# Antibody interface swaps against a bacterial PC4-domain protein

The starting antibody Fv covers a run of strands and a short glycine-serine loop on its target, a bacterial transcriptional coactivator p15 (PC4) C-terminal domain-containing protein. This surface mixes exposed backbone, charged side chains and a hydrophobic patch. All structures and binding outcomes here are predictions from modeled complexes, not measurements.

Target: MANNKPTETLRDGSLKATIWKNDGEKGPFFSVSLTRIYTDAAGNYHDSDSFSGSELLRIAHLASRAYDRIADLRQAEANRPA

Starting Fv: VH: QVQLKESGPGLVAPSQSLSITCTVSGFSLTSSDFNWVRQPPGKGLEWLGMILSDGLILYNSALKSRLSISKDNSKSQVFLKMNSLHTDDTARYYCARESPDNHEYWGQGTTLTVSS VL: DIQMTQSPASLSASVGETVTITCRASGNIDNEVAWYQQKQGKSPQLLVYYADKLADGVPSRFSGSGSGTQYSLKINSLQPEDFGSYYCQHYVGFPQTFGGGTKLEIK

Structure prediction before any mutation:
Amino acid sequence: MANNKPTETLRDGSLKATIWKNDGEKGPFFSVSLTRIYTDAAGNYHDSDSFSGSELLRIAHLASRAYDRIADLRQAEANRPA
Amino acid sequence: QVQLKESGPGLVAPSQSLSITCTVSGFSLTSSDFNWVRQPPGKGLEWLGMILSDGLILYNSALKSRLSISKDNSKSQVFLKMNSLHTDDTARYYCARESPDNHEYWGQGTTLTVSS
Amino acid sequence: DIQMTQSPASLSASVGETVTITCRASGNIDNEVAWYQQKQGKSPQLLVYYADKLADGVPSRFSGSGSGTQYSLKINSLQPEDFGSYYCQHYVGFPQTFGGGTKLEIK
Repeated sequence: MANNKPTETLRDGSLKATIWKNDGEKGPFFSVSLTRIYTDAAGNYHDSDSFSGSELLRIAHLASRAYDRIADLRQAEANRPA
Repeated sequence: QVQLKESGPGLVAPSQSLSITCTVSGFSLTSSDFNWVRQPPGKGLEWLGMILSDGLILYNSALKSRLSISKDNSKSQVFLKMNSLHTDDTARYYCARESPDNHEYWGQGTTLTVSS
Repeated sequence: DIQMTQSPASLSASVGETVTITCRASGNIDNEVAWYQQKQGKSPQLLVYYADKLADGVPSRFSGSGSGTQYSLKINSLQPEDFGSYYCQHYVGFPQTFGGGTKLEIK
């Protein structure tokens, strides 16, 4: 049974990259969710997938950080004892 | 080298307000998130809230109505304000920075005593 | 809000022994848990993050484990400098909450 839960979360302030480990037929693979934390009028916290123009370069950098982190996670999977 | 130092009034009467300043050196406030945590004497740690690098402020929901967190980037200072103090607010108050590599830096803490 | 139940509240052990401290979360925290050490009169120090990753400079006698809602900190071969209090913390969302703490006393 595939266990699709977050492996870790990277942040730049309110911007998040959540890395997910997925089980596939050819072994595990990783995917990323890019979101922004905001609070509503009642003070509850939410994630949005919308970004302002001023946030776009920060999201691009965060995606690059996630890309590099996934390379490390793939190496750790290759070294996992059976 | 990163340093955080909390400063506050030390002793405050009940029903008054608290203001604590965390002075940061060795790092820019715009590249880090900052937490406020308190510890009553002989008790555990309680998260109060945080201000994120981009200015979003998050609060402990139980204390939200009495708390205000802010920062001044030009002075390298983070502020905690708390209204309507009770004797139960007696604690050591810490500011803490989240590291980009999951390494946290904590200040030494400053003690607040709420007593008449 | 997710609560962290930490046990035991206090623990006495001799130098050279191995101890285990546990935390149970009231909901799934997906390995987003940290462990802190606080020596008497000092600020907390990060030991473990993401359930099982050692912070820089932490001795290898410390290890973290667990998944889902159950997490543990293990200290092998206790040293005199290990006495103090230990706290778990989740950070899977907000608020970020701490366990009640474990006071470790060396006999």

Numbering is sequential along each chain. Each mutant is built on and compared with the current lead, initially the starting Fv.

## Heavy-chain L52D and light-chain D30V

Heavy-chain L52D with light-chain D30V scores below the starting Fv. In CDR-H2, L52 lies against target G13 and S14, while D30 in CDR-L1 touches target P6. Aspartate may be costly to bury against the loop, but the mutant's placement is too uncertain to assign new contacts.

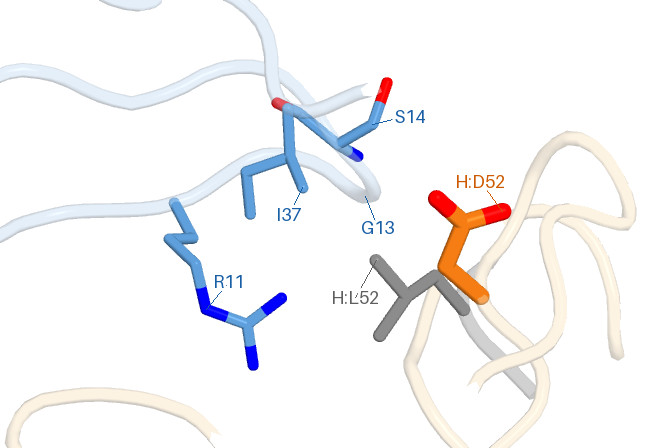
Heavy-chain L52D is overlaid on the earlier pose near target G13 and S14, with the old side chain gray, the new one orange and target residues blue. Throughout, dashed lines are the polar contacts of just the one model drawn; only those that persist from model to model count as bonds in the text.

## Heavy-chain D54Q and light-chain K53L

Heavy-chain D54Q with light-chain K53L is predicted to destabilize the complex. D54 in CDR-H2 hydrogen-bonds to the side chain and backbone of target S14 and forms a salt bridge with target R58. No reliable pose emerges, but losing that charge plausibly outweighs any relief from removing CDR-L2 K53 near target R69.

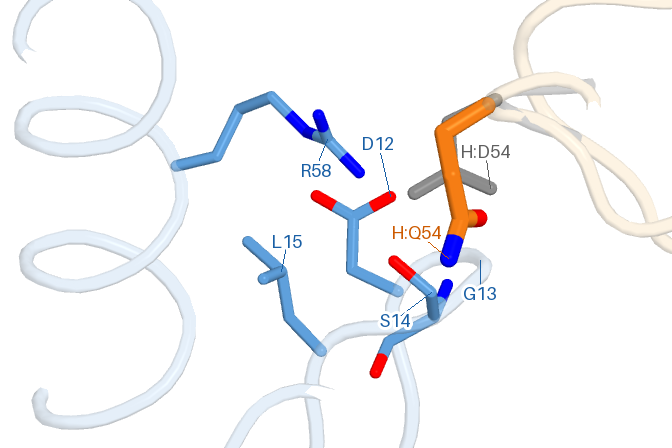
Heavy-chain D54Q is overlaid on the earlier pose near target S14 and R58.

## Heavy-chain D33E/D54L

The heavy-chain D33E/D54L mutant scores below the current lead. D33 in CDR-H1 pairs with target R11, and glutamate keeps the charge at a longer reach. Leucine can supply none of the polar side-chain bonds of D54, a possible cause, although the docking is unresolved.

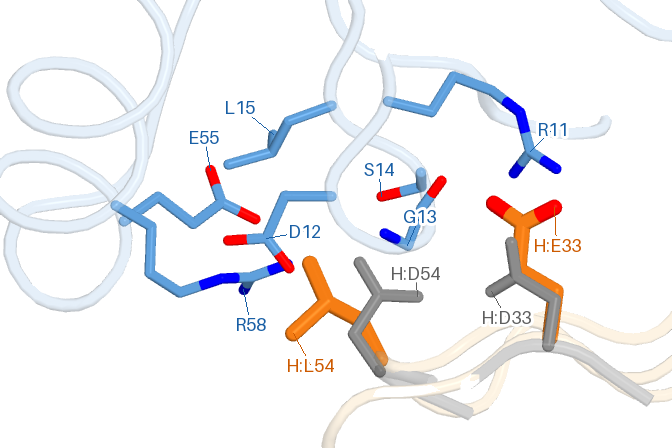
Heavy-chain D33E/D54L is overlaid on the earlier pose near target R11, S14 and R58.

## Light-chain D30N/Y50Q

Light-chain D30N/Y50Q is predicted to stabilize the complex. N30 retains the contact with target P6. In CDR-L2, Q50 rests on target E8 as tyrosine did, but its hydrogen bond goes to the backbone of target T7 instead of T9. Shedding a negative charge near this acidic strand may help, though neither swap is isolated. This mutant becomes the current lead.

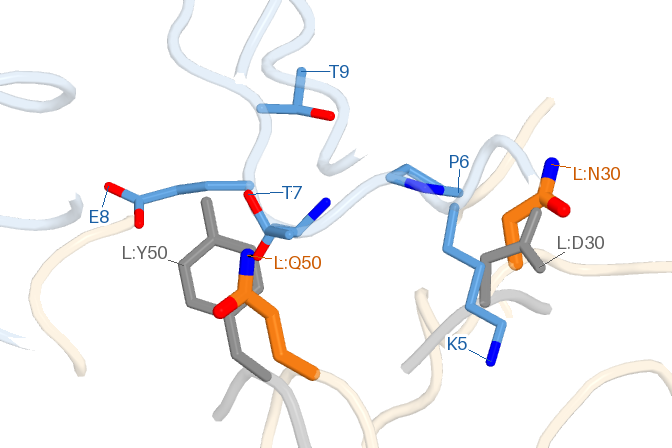
Light-chain D30N/Y50Q is shown beside target P6 through T9.

## Heavy-chain L52S/L56S

Heavy-chain L52S/L56S is predicted to be highly damaging. Both CDR-H2 leucines cover the target loop, with L56 bridging target S14 and I37. Serines offer much less nonpolar surface, which may be why the Fv finds no well-defined position.

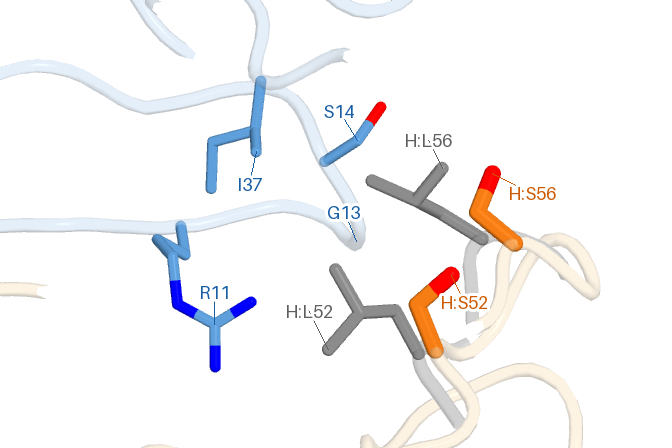
Heavy-chain L52S/L56S is overlaid on the earlier pose near target S14 and I37.

## Heavy-chain L56R/Y59L

With heavy-chain L56R/Y59L, the design scores far below the current lead. Arginine would put a charge where L56 meets the hydrophobic target I37. Y59 in CDR-H2 bonds to target Y45 through its backbone, which leucine could in principle preserve, but the new contacts are undetermined.

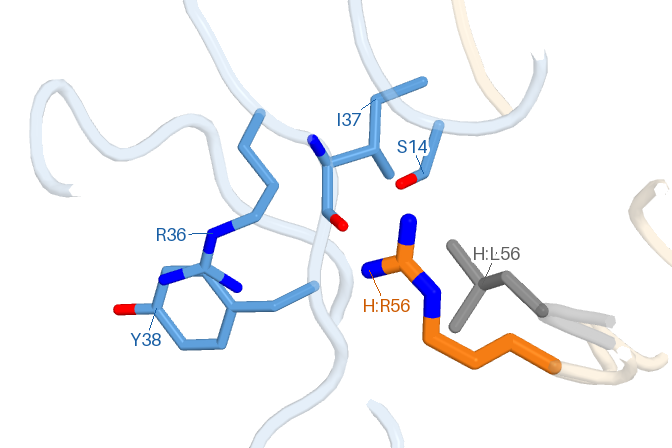
Heavy-chain L56R is overlaid on the earlier pose near target S14 and I37.

## Heavy-chain D33S/L58M

Heavy-chain D33S/L58M is predicted to be damaging. Serine gives up the salt bridge to target R11, and a more flexible methionine replaces the CDR-H2 leucine resting on target Y45. The pose is unreliable, and either swap could be responsible.

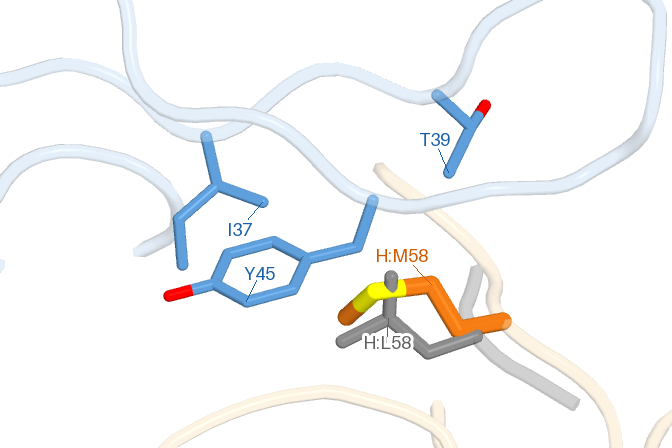
Heavy-chain L58M is shown near target I37, T39 and Y45.

## Heavy-chain D33S/L56I/L58I/Y59L

Heavy-chain D33S/L56I/L58I/Y59L is predicted to destabilize the complex severely. The charge facing target R11 is removed, while the side chains facing target I37 and Y45 stay hydrophobic but branch closer to the backbone. Shape may therefore matter, though the uncertain model cannot separate these effects.

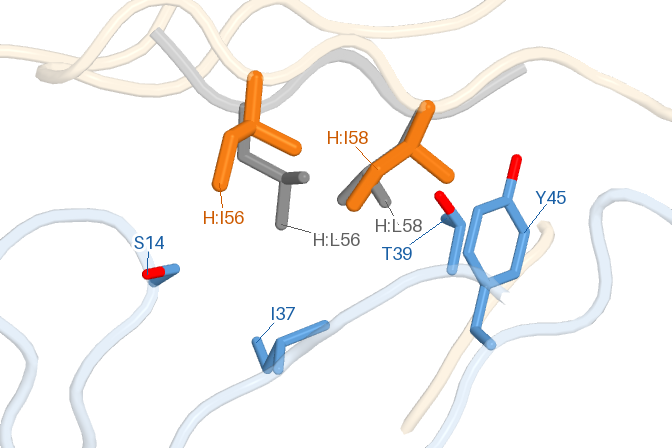
Heavy-chain L56I/L58I is overlaid on the earlier pose near target I37 and Y45.

## Heavy-chain D33W/L58T

Heavy-chain D33W/L58T scores well below the current lead. A bulky tryptophan replaces the acidic partner of target R11, and threonine brings a hydroxyl toward target Y45. Crowding or poorer packing could contribute, but no dependable arrangement shows which.

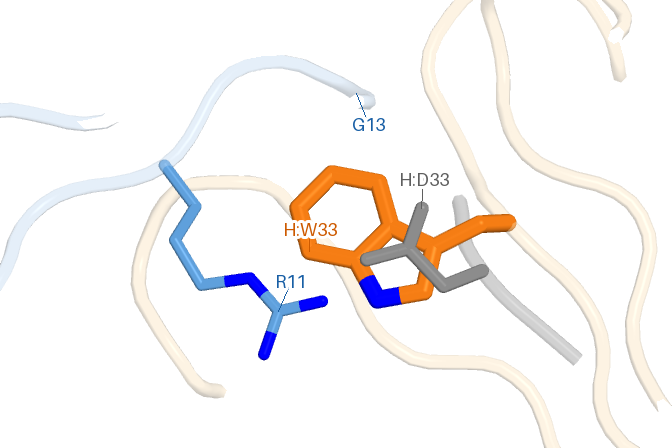
Heavy-chain D33W is shown near target R11 and G13.

## Heavy-chain L52I/D54G/L56R and light-chain N30V

Combining heavy-chain L52I/D54G/L56R with light-chain N30V is predicted to be severely damaging. Glycine removes the carboxylate that holds target S14 and R58, both nearby leucines change, and valine replaces the contact with target P6. The binding mode is unresolved, plausibly because so much of CDR-H2 is altered.

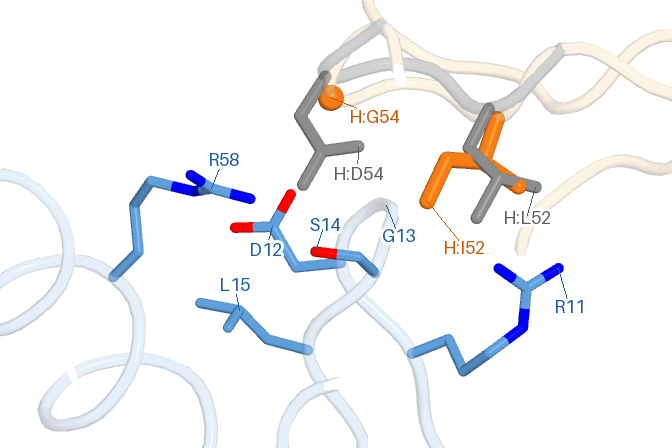
Heavy-chain L52I/D54G is overlaid on the earlier pose near target G13, S14 and R58.

## Heavy-chain D54Q and light-chain Q50L

Heavy-chain D54Q paired with light-chain Q50L falls far below the current lead. Glutamine cannot form the salt bridge with target R58, and leucine cannot donate a side-chain hydrogen bond to target T7. The pose is ill-defined, but the recurring losses with D54 swaps point toward that position.

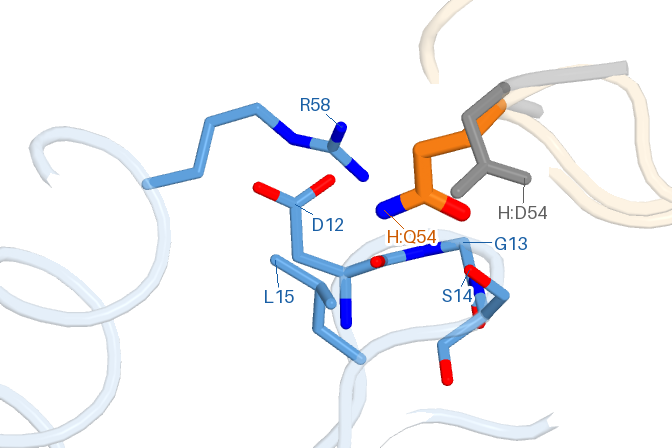
Heavy-chain D54Q is overlaid on the earlier pose beside target G13, S14 and R58.

## Heavy-chain D33F and light-chain E32K

A large destabilization is predicted for heavy-chain D33F with light-chain E32K. Phenylalanine removes an acid beside target R11, and lysine reverses the charge of the CDR-L1 residue that hydrogen-bonds to target T9. The new contacts are unclear, but added positive charge near R11 could be repulsive.

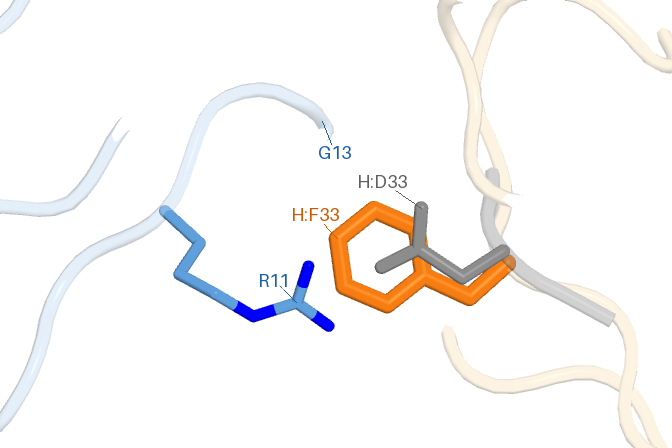
Heavy-chain D33F is overlaid on the earlier pose near target R11 and G13.

## Heavy-chain L52R/L58P

Heavy-chain L52R/L58P is predicted to be very damaging. Arginine is long and charged for the space against target G13 and S14, and proline may distort the backbone facing target Y45. The Fv cannot be placed with confidence, so both explanations are tentative.

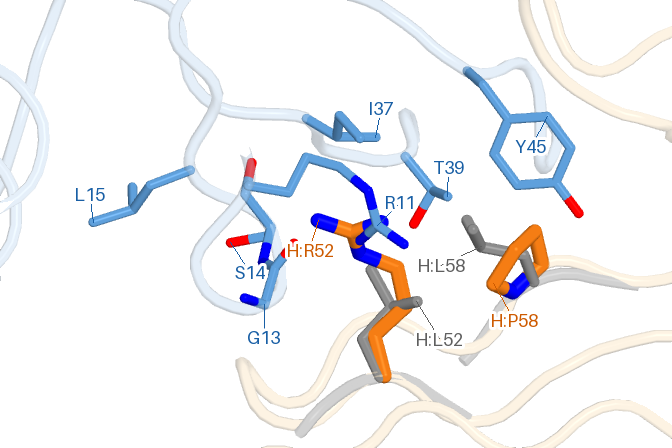
Heavy-chain L52R/L58P is overlaid on the earlier pose near target G13, S14 and Y45.

## Heavy-chain L52A/D54N

The heavy-chain L52A/D54N mutant scores much lower than the current lead. Alanine offers less cover for target G13 and S14, while asparagine keeps the shape of aspartate without the charge that target R58 attracts. No clear pose results, suggesting that this loop needs the bulk, the charge or both.

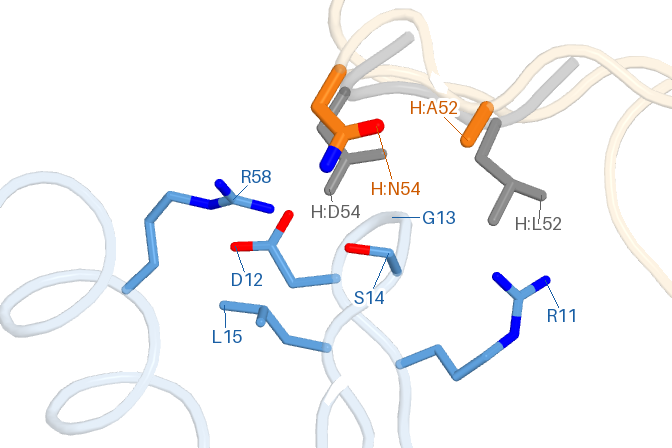
Heavy-chain L52A/D54N is overlaid on the earlier pose near target G13, S14 and R58.

## Heavy-chain L52I/L56N

Heavy-chain L52I/L56N is predicted to destabilize the complex strongly. Isoleucine changes the shape presented to target G13 and S14, and asparagine puts a polar amide beside target I37. The contacts remain uncertain, but the result fits a preference for leucine at these positions.

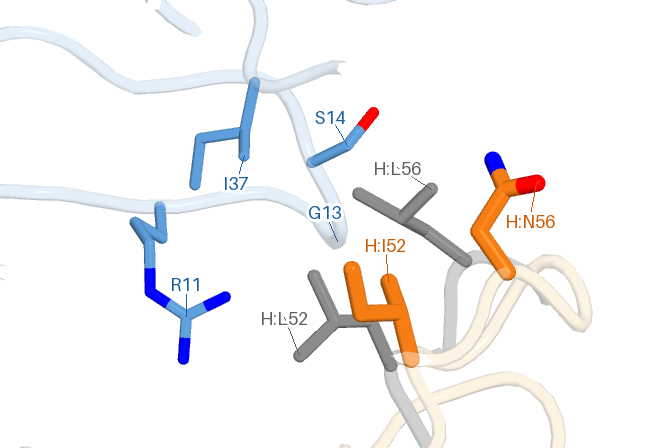
Heavy-chain L52I/L56N is overlaid on the earlier pose near target G13, S14 and I37.

## Heavy-chain G55D/L58A/P100Q and light-chain Q50F

Heavy-chain G55D/L58A/P100Q with light-chain Q50F is predicted to be advantageous. F50 trades the hydrogen bond to target T7 for broad packing along target P6 through T9. In CDR-H3, P100 had no stable contact, whereas Q100 lies against target R11 and hydrogen-bonds to its backbone and to target R65. A58 still reaches target Y45, and position 55 in CDR-H2 makes no lasting contact before or after.

The pose also shifts. Light-chain E32 gains salt bridges with target R11 and K16, and light-chain N31 meets target P6. Heavy-chain D33 and E98 lose their salt bridges with R11, and heavy-chain K64 loses its bond to the backbone of target A42. The new packing and polar bonds probably outweigh these losses, but no single swap can be credited. All are carried into the current lead.

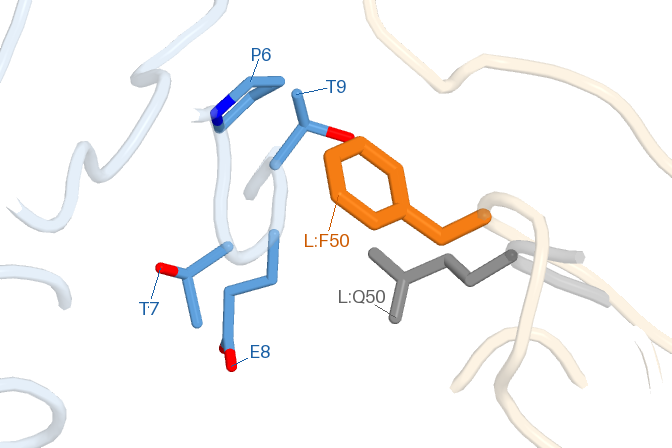
Light-chain Q50F is shown beside target P6, T7, E8 and T9.

## Light-chain V92H/Q96R

Light-chain V92H/Q96R scores above the current lead. In CDR-L3, V92 only grazes target K16, and H92 holds no persistent contact. Q96 had no regular partner, while R96 brings a like charge near target R11. Light-chain E32 also stops packing against target T9. These contacts do not explain the gain. Both swaps are kept.

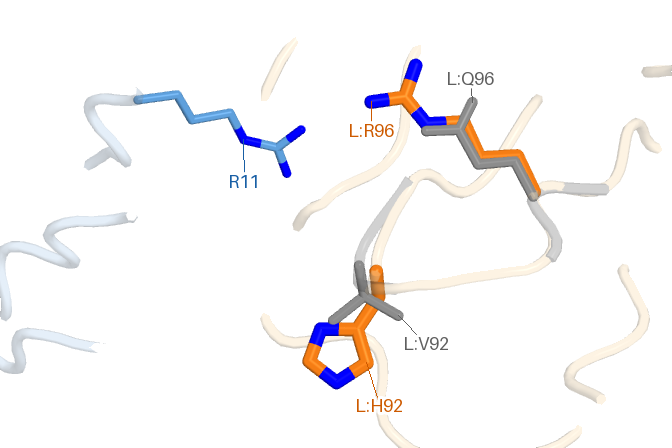
Light-chain V92H/Q96R is shown with target R11.

## The best design and what the predictions favor

The best design carries heavy-chain G55D/L58A/P100Q and light-chain D30N/Y50F/V92H/Q96R. It scores far above the starting Fv, with a moderately confident predicted interface.

Best Fv: VH: QVQLKESGPGLVAPSQSLSITCTVSGFSLTSSDFNWVRQPPGKGLEWLGMILSDDLIAYNSALKSRLSISKDNSKSQVFLKMNSLHTDDTARYYCARESQDNHEYWGQGTTLTVSS VL: DIQMTQSPASLSASVGETVTITCRASGNINNEVAWYQQKQGKSPQLLVYFADKLADGVPSRFSGSGSGTQYSLKINSLQPEDFGSYYCQHYHGFPRTFGGGTKLEIK

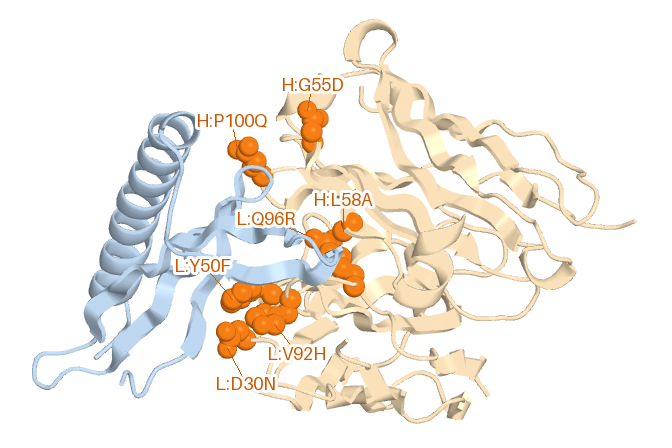
The whole final complex is shown with the target pale blue, the binder pale orange and side chains that differ from the start as orange spheres.

The predictions favor a heavy-chain CDR-H2 fitted closely to the target G13 and S14 loop: leucine at 52, serine at 53 bonding to the backbone, and aspartate at 54 engaging target S14 and R58. Heavy-chain L56 and A58, with light-chain F94, provide nonpolar cover for target I37 and Y45, and the heavy-chain Y59 backbone bonds to Y45.

Elsewhere they favor an aromatic ring at light-chain 50 along target P6 through T9, an acid at light-chain 32 for target R11 and K16, and an amide at heavy-chain 100, which bonds to target D12 and R65 in the best design.

The changes to avoid are neutralizing heavy-chain D54, replacing heavy-chain L52 or L56, and probably reversing the charge of light-chain E32. Every mutant altering heavy-chain D33 also scores lower, although its salt bridge is dispensable in the shifted pose. Because the swaps always come in combination, each of these preferences remains an inference.